Biochemist: The target is 5-carboxymethyl-2-hydroxymuconate Delta-isomerase from an unclassified Streptomyces.

Target sequence: MPHITIDYSADLDDAFDRRGFAAELHPLVARTISTSAAACKTRLRRVGETLVGEEAADTPLVHITVALMPGRTPEVRALLTESVLALLAEHLKPADGIRVETSVETREIDPSYRKS

Starting minibinder sequence: DVLALIRSLGFGDEDYYDLRVLYLYYKENPEYYDPERYPYFSEEEFEALVRAFDEEEERRRRQ

The predicted pose of the binder on its target:
């Protein structure tokens, strides 16, 4: 039941192959952390404005959170975040001279979690 | 049967590996399980899940 949230800057609408990324993401997560691709649920959230750093620059961002039940090691989680960053880079084609800031983290699903 | 229990708890067959990871985590670290703090399930439901996985592991060891 991995819950994956992708927050991406609206400026990336034409630069980010979101569906191609998601199609490769689920198999990658499955083989990296011992889940199934069928269990992965991804939400793409388009962010209208991004404000970065001291000058509140409109630098494009992509931030990915993978929410998991406990039981994976720090090493497995680190391998996952590094692998997801690498895959993300393959699916970002920004204009020349534009740098996109990317980040990935894992989180623990809150113990109140229930599923239907 | 583990899959039958998983379905009765509202999960799908696709959740088998994630629930197995959770089972192994608490089996190897019983001091981390606290029914007052970490109840992804009711205590009764979790005990049933543990019994189902233990039985599955036992069948594998007999083969």
């Amino acid at each position: 039941m991995p819950h994956i949230t992708i927050d991406y800057s609206a400026d990336l609408d034409d630069a980010f192959d979101r569906r191609g990324f998601a199609a490769e993401l689920h198999p990658l997560v499955a083989r990296t952390i011992s889940t199934s691709a069928a269990a992965c649920k991804t939400r793409l959230r388009r962010v209208g404005e991004t404000l970065v750093g001291e000058e509140a620059a409109d630098t494009p961002l992509v931030h990915i959170t993978v929410a998991l039940m406990p039981g994976r090691t720090p090493e497995v989680r680190a391998l996952l975040t590094e692998s997801v960053l690498a895959l993300l880079a393959e699916h970002l084609k920004p204009a020349d001279g534009i740098r996109v800031e990317t980040s990935v983290e894992t989180r623990e699903i809150d113990p109140s979690y229930r599923k239907s | 049967d583990v899959l039958a229990l998983i379905r009765s708890l509202g999960f799908g067959d696709e959740d088998y590996y994630d629930l197995r990871v959770l089972y192994l985590y608490y089996k190897e670290n019983p001091e981390y399980y606290d029914p007052e703090r970490y109840p992804y399930f009711s205590e009764e439901e979790f005990e049933a899940l543990v019994r189902a996985f233990d039985e599955e592991e036992e069948r594998r060891r007999r083969q």

Structural biologist: All structures and binding outcomes here are computed, with no experiments behind them.

Biochemist: Say we put R20Y into the binder's second helix, where R20 makes no lasting target contact. Gain, loss, or no real change?

Structural biologist: No real change in predicted binding. Tyrosine finds no steady partner either, which probably explains why. The starting design remains the running best.

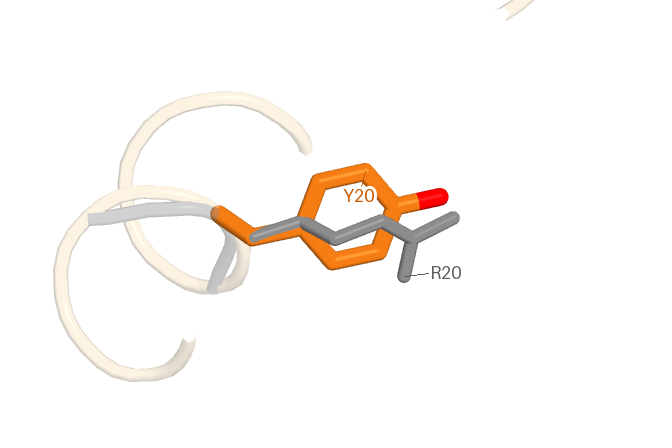
R20Y, with the old side chain gray and the new one orange; target residues, blue in close-ups, are too distant to appear. Throughout, dashed lines are the polar contacts of just the one model drawn; the text counts only contacts that most of the models share.

Biochemist: In helix 2, binder D18 packs against target M1, hydrogen-bonds to its backbone and to T35, and forms a salt bridge with R72. Binder loop residue Y40 lies against target M69, P70, I109, P111 and Y113, with hydrogen bonds to I109, P111 and R114. What follows from D18E with Y40W?

Structural biologist: Decline, and the predicted drop is large. No reliable binding pose emerges. Both replacements are bigger and may disturb closely fitted sites, but I can't separate their effects.

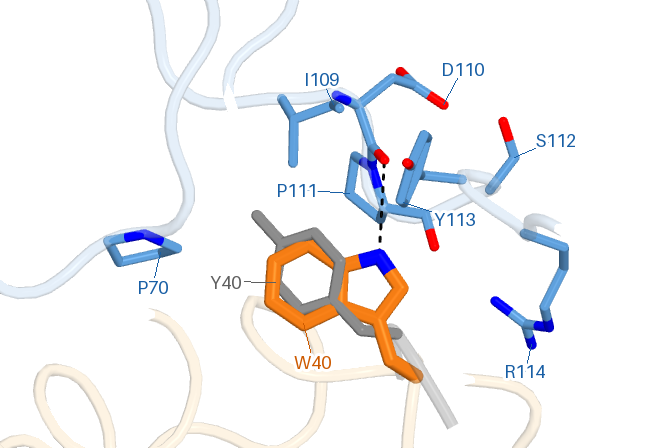
Y40W beside target P70, I109, P111 and Y113.

Biochemist: On binder helix 2, Y17 touches target T35, and V21 touches target G71 and R72. Does Y17L with V21I reduce the hold?

Structural biologist: No, the predicted hold becomes firmer, and this becomes the running best. Both positions keep their partners and add target S34. These branched hydrocarbon side chains seem to fit the target's loops more closely, though either mutation could be responsible.

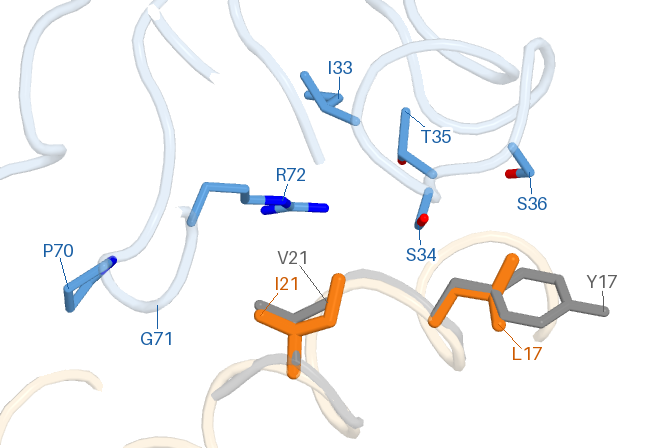
Y17L and V21I with target S34, T35, G71 and R72.

Biochemist: Binder E14, in helix 2, has a backbone hydrogen bond to target S36 and rests against A38 and A39. Good or bad: E14D plus D18Q, which alters the partner of target M1, T35 and R72?

Structural biologist: Bad, with far weaker predicted binding and no trustworthy pose. Glutamine lacks the charge for the salt bridge, and the shorter aspartate may cover the alanines less well. Either could matter.

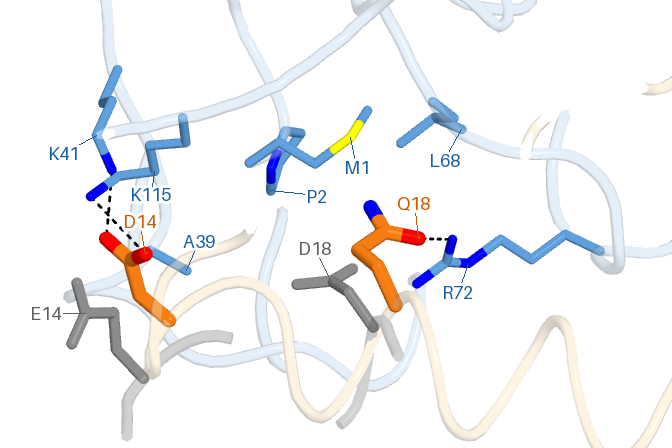
E14D and D18Q near target M1, A39 and R72.

Biochemist: Further along that helix, binder Y25 covers target P70 and G71. Does Y25K strengthen the hold?

Structural biologist: No, modelled binding gets much weaker, and the binder's placement becomes uncertain. A ring can lie flat against proline and glycine, whereas a flexible, charged lysine is probably a poor cover for them.

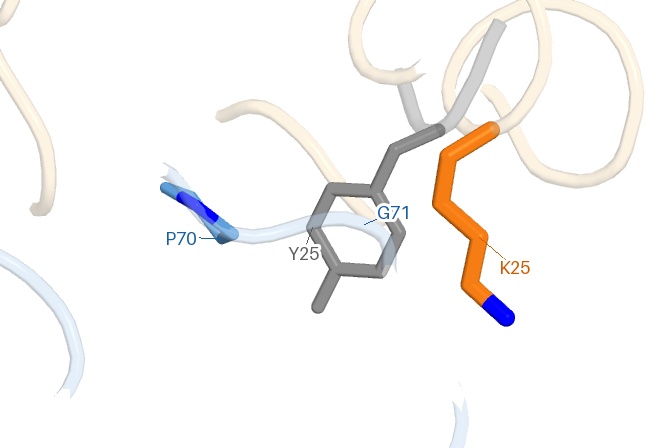
Y25K next to target P70 and G71.

Biochemist: Suppose we introduce D18P and I21Y, where the old residues meet target M1, T35 and R72, and target S34, G71 and R72, respectively. Gain, loss, or no real change?

Structural biologist: A large predicted loss, without a dependable pose. Proline removes the charge and tends to disrupt helices, while tyrosine may be too bulky for the isoleucine's place.

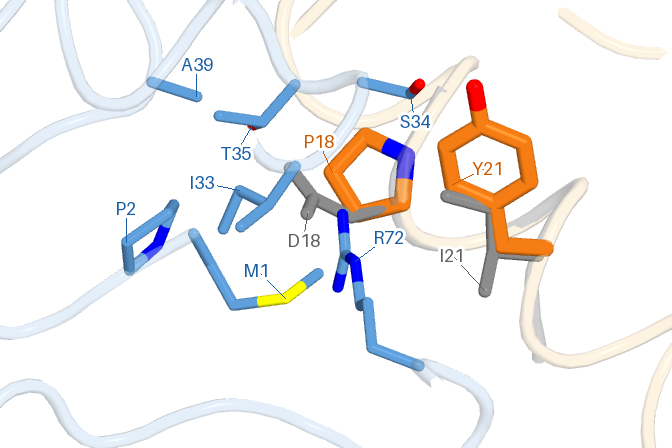
D18P and I21Y, overlaid on the earlier design's pose, with target M1, S34, T35 and R72.

Biochemist: Binder loop residue Y38 only grazes target P111 and R114. What's your a verdict on Y38R?

Structural biologist: Improvement, as predicted binding goes, so the running best takes it. Binder R38 makes a backbone hydrogen bond to target R114, while binder Y40 loses its own bond to that residue and gains contact with target D110. Two arginines offer no charge attraction, so I suspect the loop simply sits better.

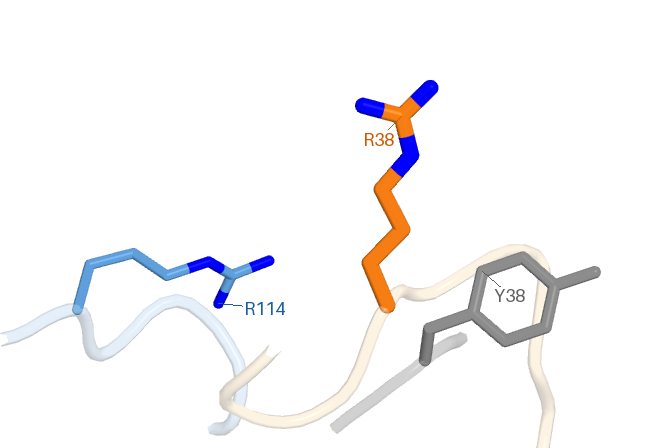
Y38R alongside target R114.

Biochemist: Binder loop residue F11 nestles against target M1, Y113 and K115. Does F11Y, with R38P at the position just bonded to target R114, loosen the hold?

Structural biologist: No, the computed hold tightens, and both mutations join the running best. Binder Y11 keeps target M1 and K115 but leaves Y113. Binder P38 retains the backbone bond, and neighboring P39 now meets target P111. Binder D15 loses its salt bridge to target K115, and binder L19 its contact with target M69. Proline may stiffen the loop usefully, but neither mutation is tested alone.

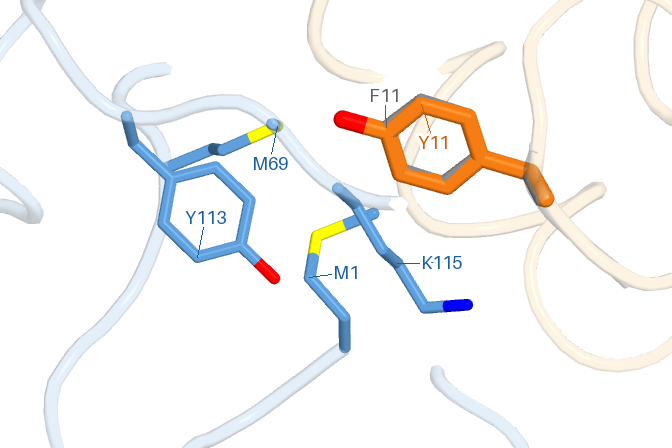
F11Y among target M1, M69, Y113 and K115.

Biochemist: Is E14Y with Y25W good or bad? The glutamate meets target S36, A38 and A39, and the tyrosine meets target P70 and G71.

Structural biologist: Bad for predicted binding, by a wide margin. The binder has no convincing placement. Either larger side chain might crowd its site, though there are no contacts to confirm that.

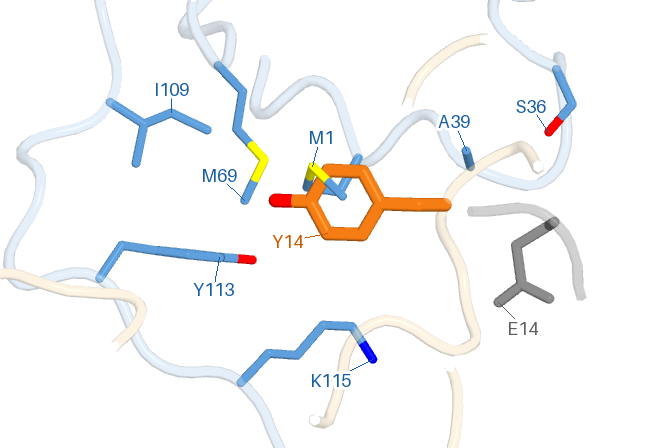
E14Y, superimposed on the earlier design's pose, near target M1, S36 and A39.

Biochemist: Binder L19, in helix 2, leans on target M1. Does L19V strengthen binding?

Structural biologist: No, it is predicted to weaken. Valine hardly reaches the methionine, suggesting that leucine's extra length matters. The salt bridge from binder D15 to target K115 returns without making up the difference.

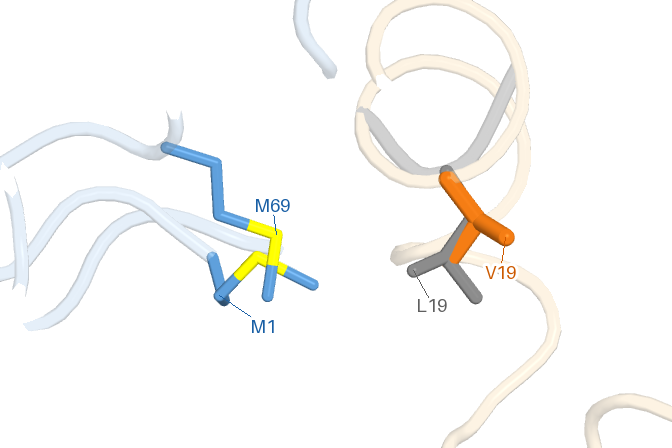
L19V facing target M1 and M69.

Biochemist: In helix 1, binder L9 just brushes target K115. If we make L9I, is that a gain, a loss, or neither?

Structural biologist: Neither, by prediction, so the running best stays. Isoleucine is just as peripheral. Binder D15 again pairs with target K115, to no evident benefit.

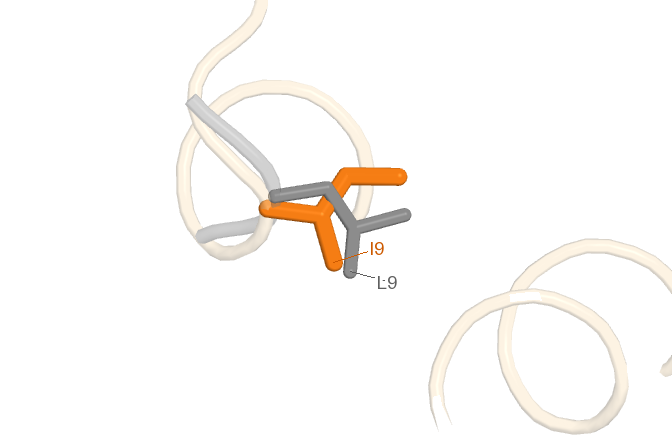
L9I, with no target residue near enough to draw.

Biochemist: Give me a verdict on D18H alone, replacing the aspartate that engages target M1, T35 and R72.

Structural biologist: Decline, a steep one in the predictions. Histidine keeps the packing and hydrogen bond with target M1, but loses the bond to T35 and the salt bridge to R72. Binder D15 and L19 also stop packing against that methionine. The site appears to need a compact, negatively charged group.

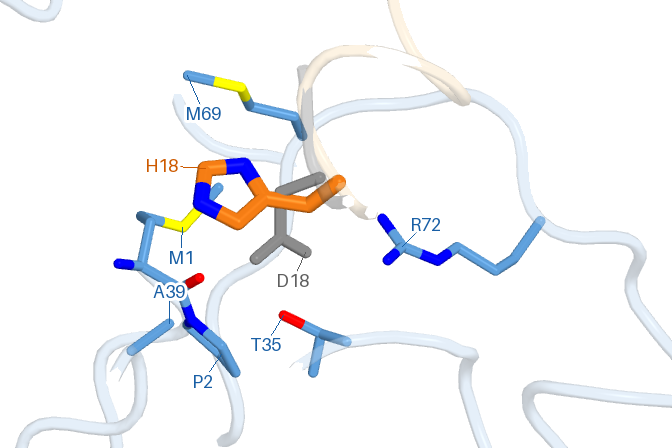
D18H amid target M1, T35 and R72.

Biochemist: Binder L17 sits against target S34 and T35, and binder Y26, also in helix 2, skims target P70. Does L17W with Y26H reduce the hold?

Structural biologist: Yes, the expected hold is reduced. Tryptophan only brushes the leucine's partners, and histidine has no stable contact. Binder P38 loses its bond to target R114, and binder Y40 its contact with target D110, although binder D15 and L19 regain target K115 and M69, respectively. Tryptophan may fit poorly, but histidine could share the blame.

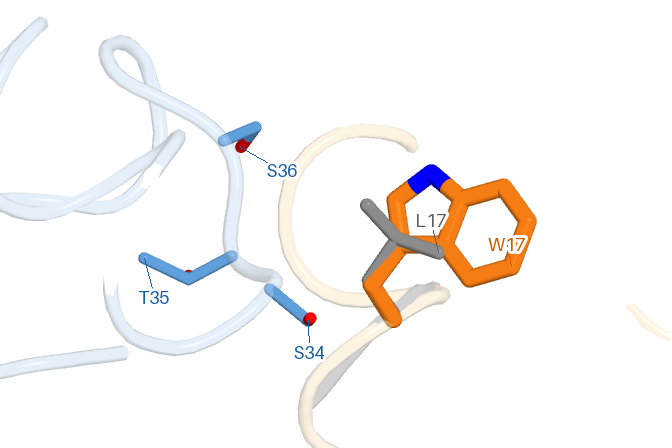
L17W by target S34, T35 and S36.

Biochemist: Good or bad: Y11F with L17D? The tyrosine touches target M1 and K115, the leucine target S34 and T35.

Structural biologist: Bad, as modelled binding falls. Phenylalanine recovers target Y113 and binder L19 recovers target M69, but aspartate scarcely touches target S34 and T35. Losing the leucine's packing is a plausible cause, though it isn't isolated.

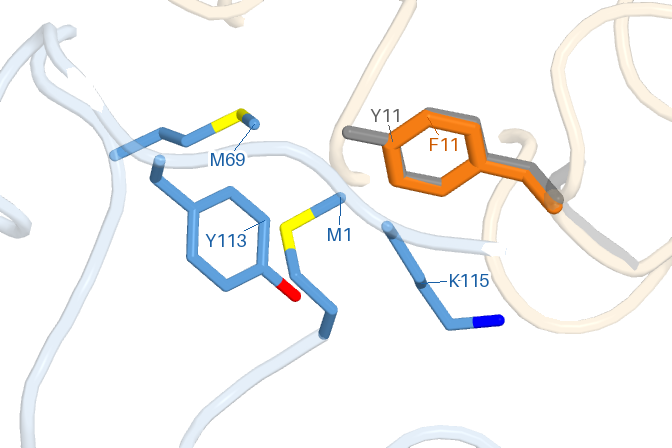
Y11F with target M1, M69, Y113 and K115.

Biochemist: Binder L22, in helix 2, now contacts target M69 and P70, while binder E14 meets target S36, A38 and A39. Does E14L with L22F strengthen the hold?

Structural biologist: No, predicted binding is far weaker. Both positions keep their packing, but the bond to target S36 disappears. Binder L17 leaves target S34, binder Y11 trades target K115 for Y113, and hydrogen bonding shifts at binder G10 and D15. The interface may be seated less well, through either mutation.

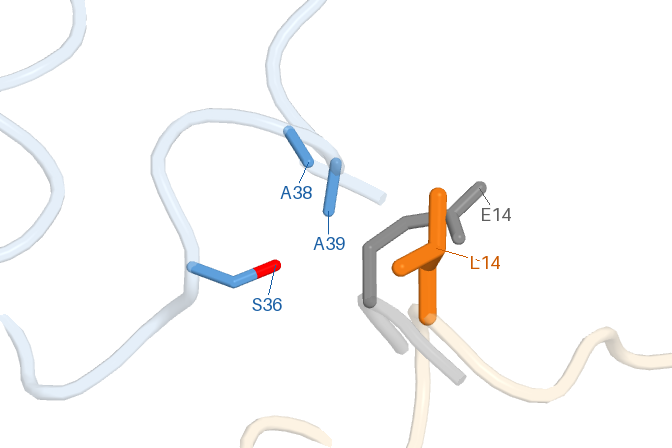
E14L beside target S36, A38 and A39.

Biochemist: Say we pair Y11F, at the contact with target M1 and K115, with I21A, at the contact with target S34, G71 and R72. Gain, loss, or no real change?

Structural biologist: A large computed loss. Phenylalanine again adds target Y113, and binder D15 regains its salt bridge, but alanine only grazes target P70 and R72. It is probably too small to fill the space, though Y11F may contribute.

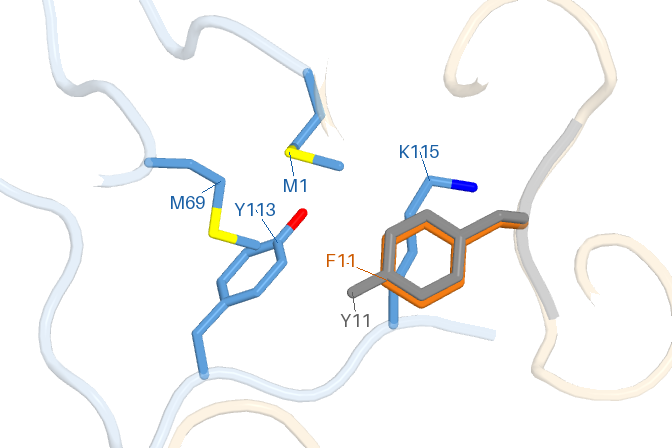
Y11F near target M1, Y113 and K115.

Biochemist: Binder Y25 covers target P70 and G71, and binder Y40 spans target M69, P70, I109 through P111, and Y113. How would you sum up Y25R with Y40R?

Structural biologist: A severe predicted decline, with no credible pose. Arginines probably cannot replace the broad ring surfaces against these proline-containing loops, and burying their charges would be costly.

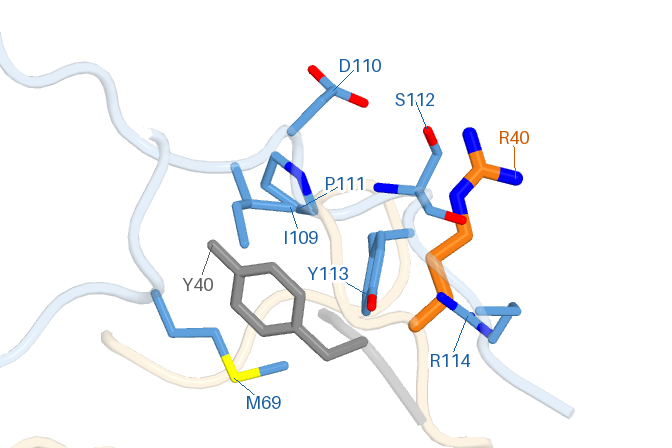
Y40R, placed on the earlier design's pose, with target M69, I109, P111 and Y113.

Biochemist: Does E14L with L22R weaken the hold? The glutamate's partners are target S36, A38 and A39, and the leucine's are target M69 and P70.

Structural biologist: Yes, the modelled hold is greatly reduced, and no clear arrangement emerges. Arginine would bring charge onto a nonpolar patch, but E14L also appears in another poor variant, so the cause is unresolved.

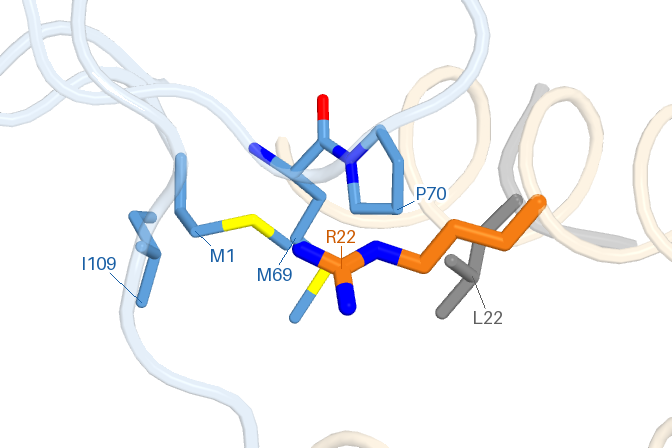
L22R, laid over the earlier design's pose, near target M1, M69, P70 and I109.

Biochemist: Is L17V with D18S good or bad? The leucine meets target S34 and T35, and the aspartate target M1, T35 and R72.

Structural biologist: Very bad for predicted binding, and the pose is uncertain. Serine cannot form the salt bridge, and valine may fall short of the leucine's partners.

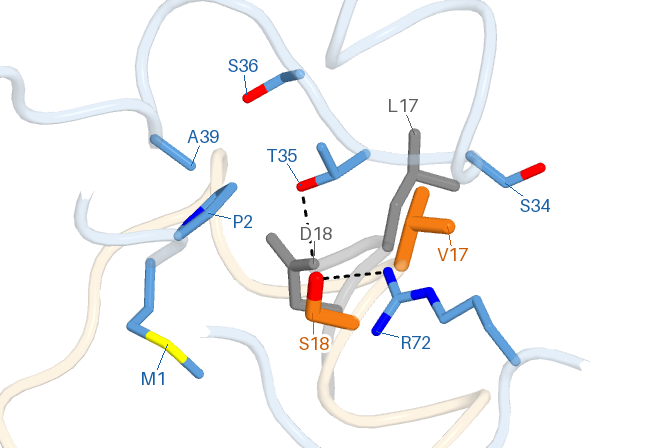
L17V and D18S with target M1, S34, T35 and R72.

Biochemist: Which design comes out best overall?

Structural biologist: The one carrying F11Y, Y17L, V21I and Y38P, the last reached by way of arginine. It is predicted to bind far better than the start, with a confidently modelled interface.

Its sequence: DVLALIRSLGYGDEDYLDLRILYLYYKENPEYYDPERPPYFSEEEFEALVRAFDEEEERRRRQ

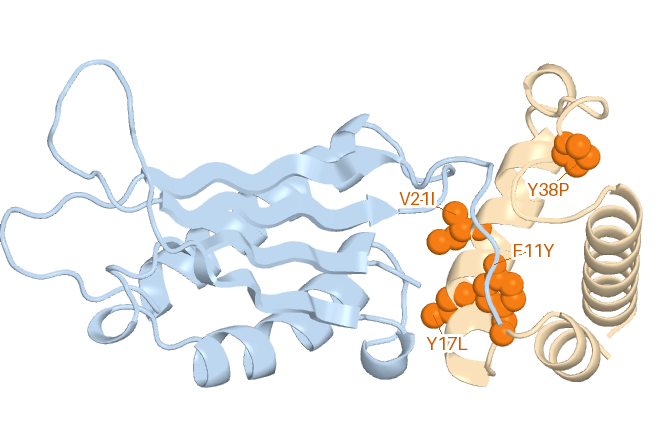
The whole final complex, with the target pale blue, the binder pale orange and side chains that differ from the start as orange spheres.

Biochemist: So what does this target want from a binder?

Structural biologist: The predictions favor a helix with aspartate at binder position 18, linking target M1, T35 and R72. Every variant replacing it fares far worse, though only histidine is tried alone. Around it, they favor medium-sized hydrophobic side chains: binder L17 and I21 over target S34, T35, G71 and R72, binder L19 reaching target M1, and binder L22 on target M69 and P70. They also favor keeping binder E14 by target S36, and the ring of binder Y25 over target P70 and G71.

In the binder's loops, the preferred design has Y11 against target M1 and K115, P38 holding a backbone bond to target R114, and Y40 bridging the target loops around P70 and P111. The paired gains can't be assigned to single mutations.

The predictions argue against shortening the helix's hydrophobic side chains, putting charges at binder positions 17, 22, 25 or 40, or adding bigger rings at fitted sites, although much of that evidence comes from paired mutations. The substitutions at binder positions 9 and 20, which hardly engage the target, make little predicted difference.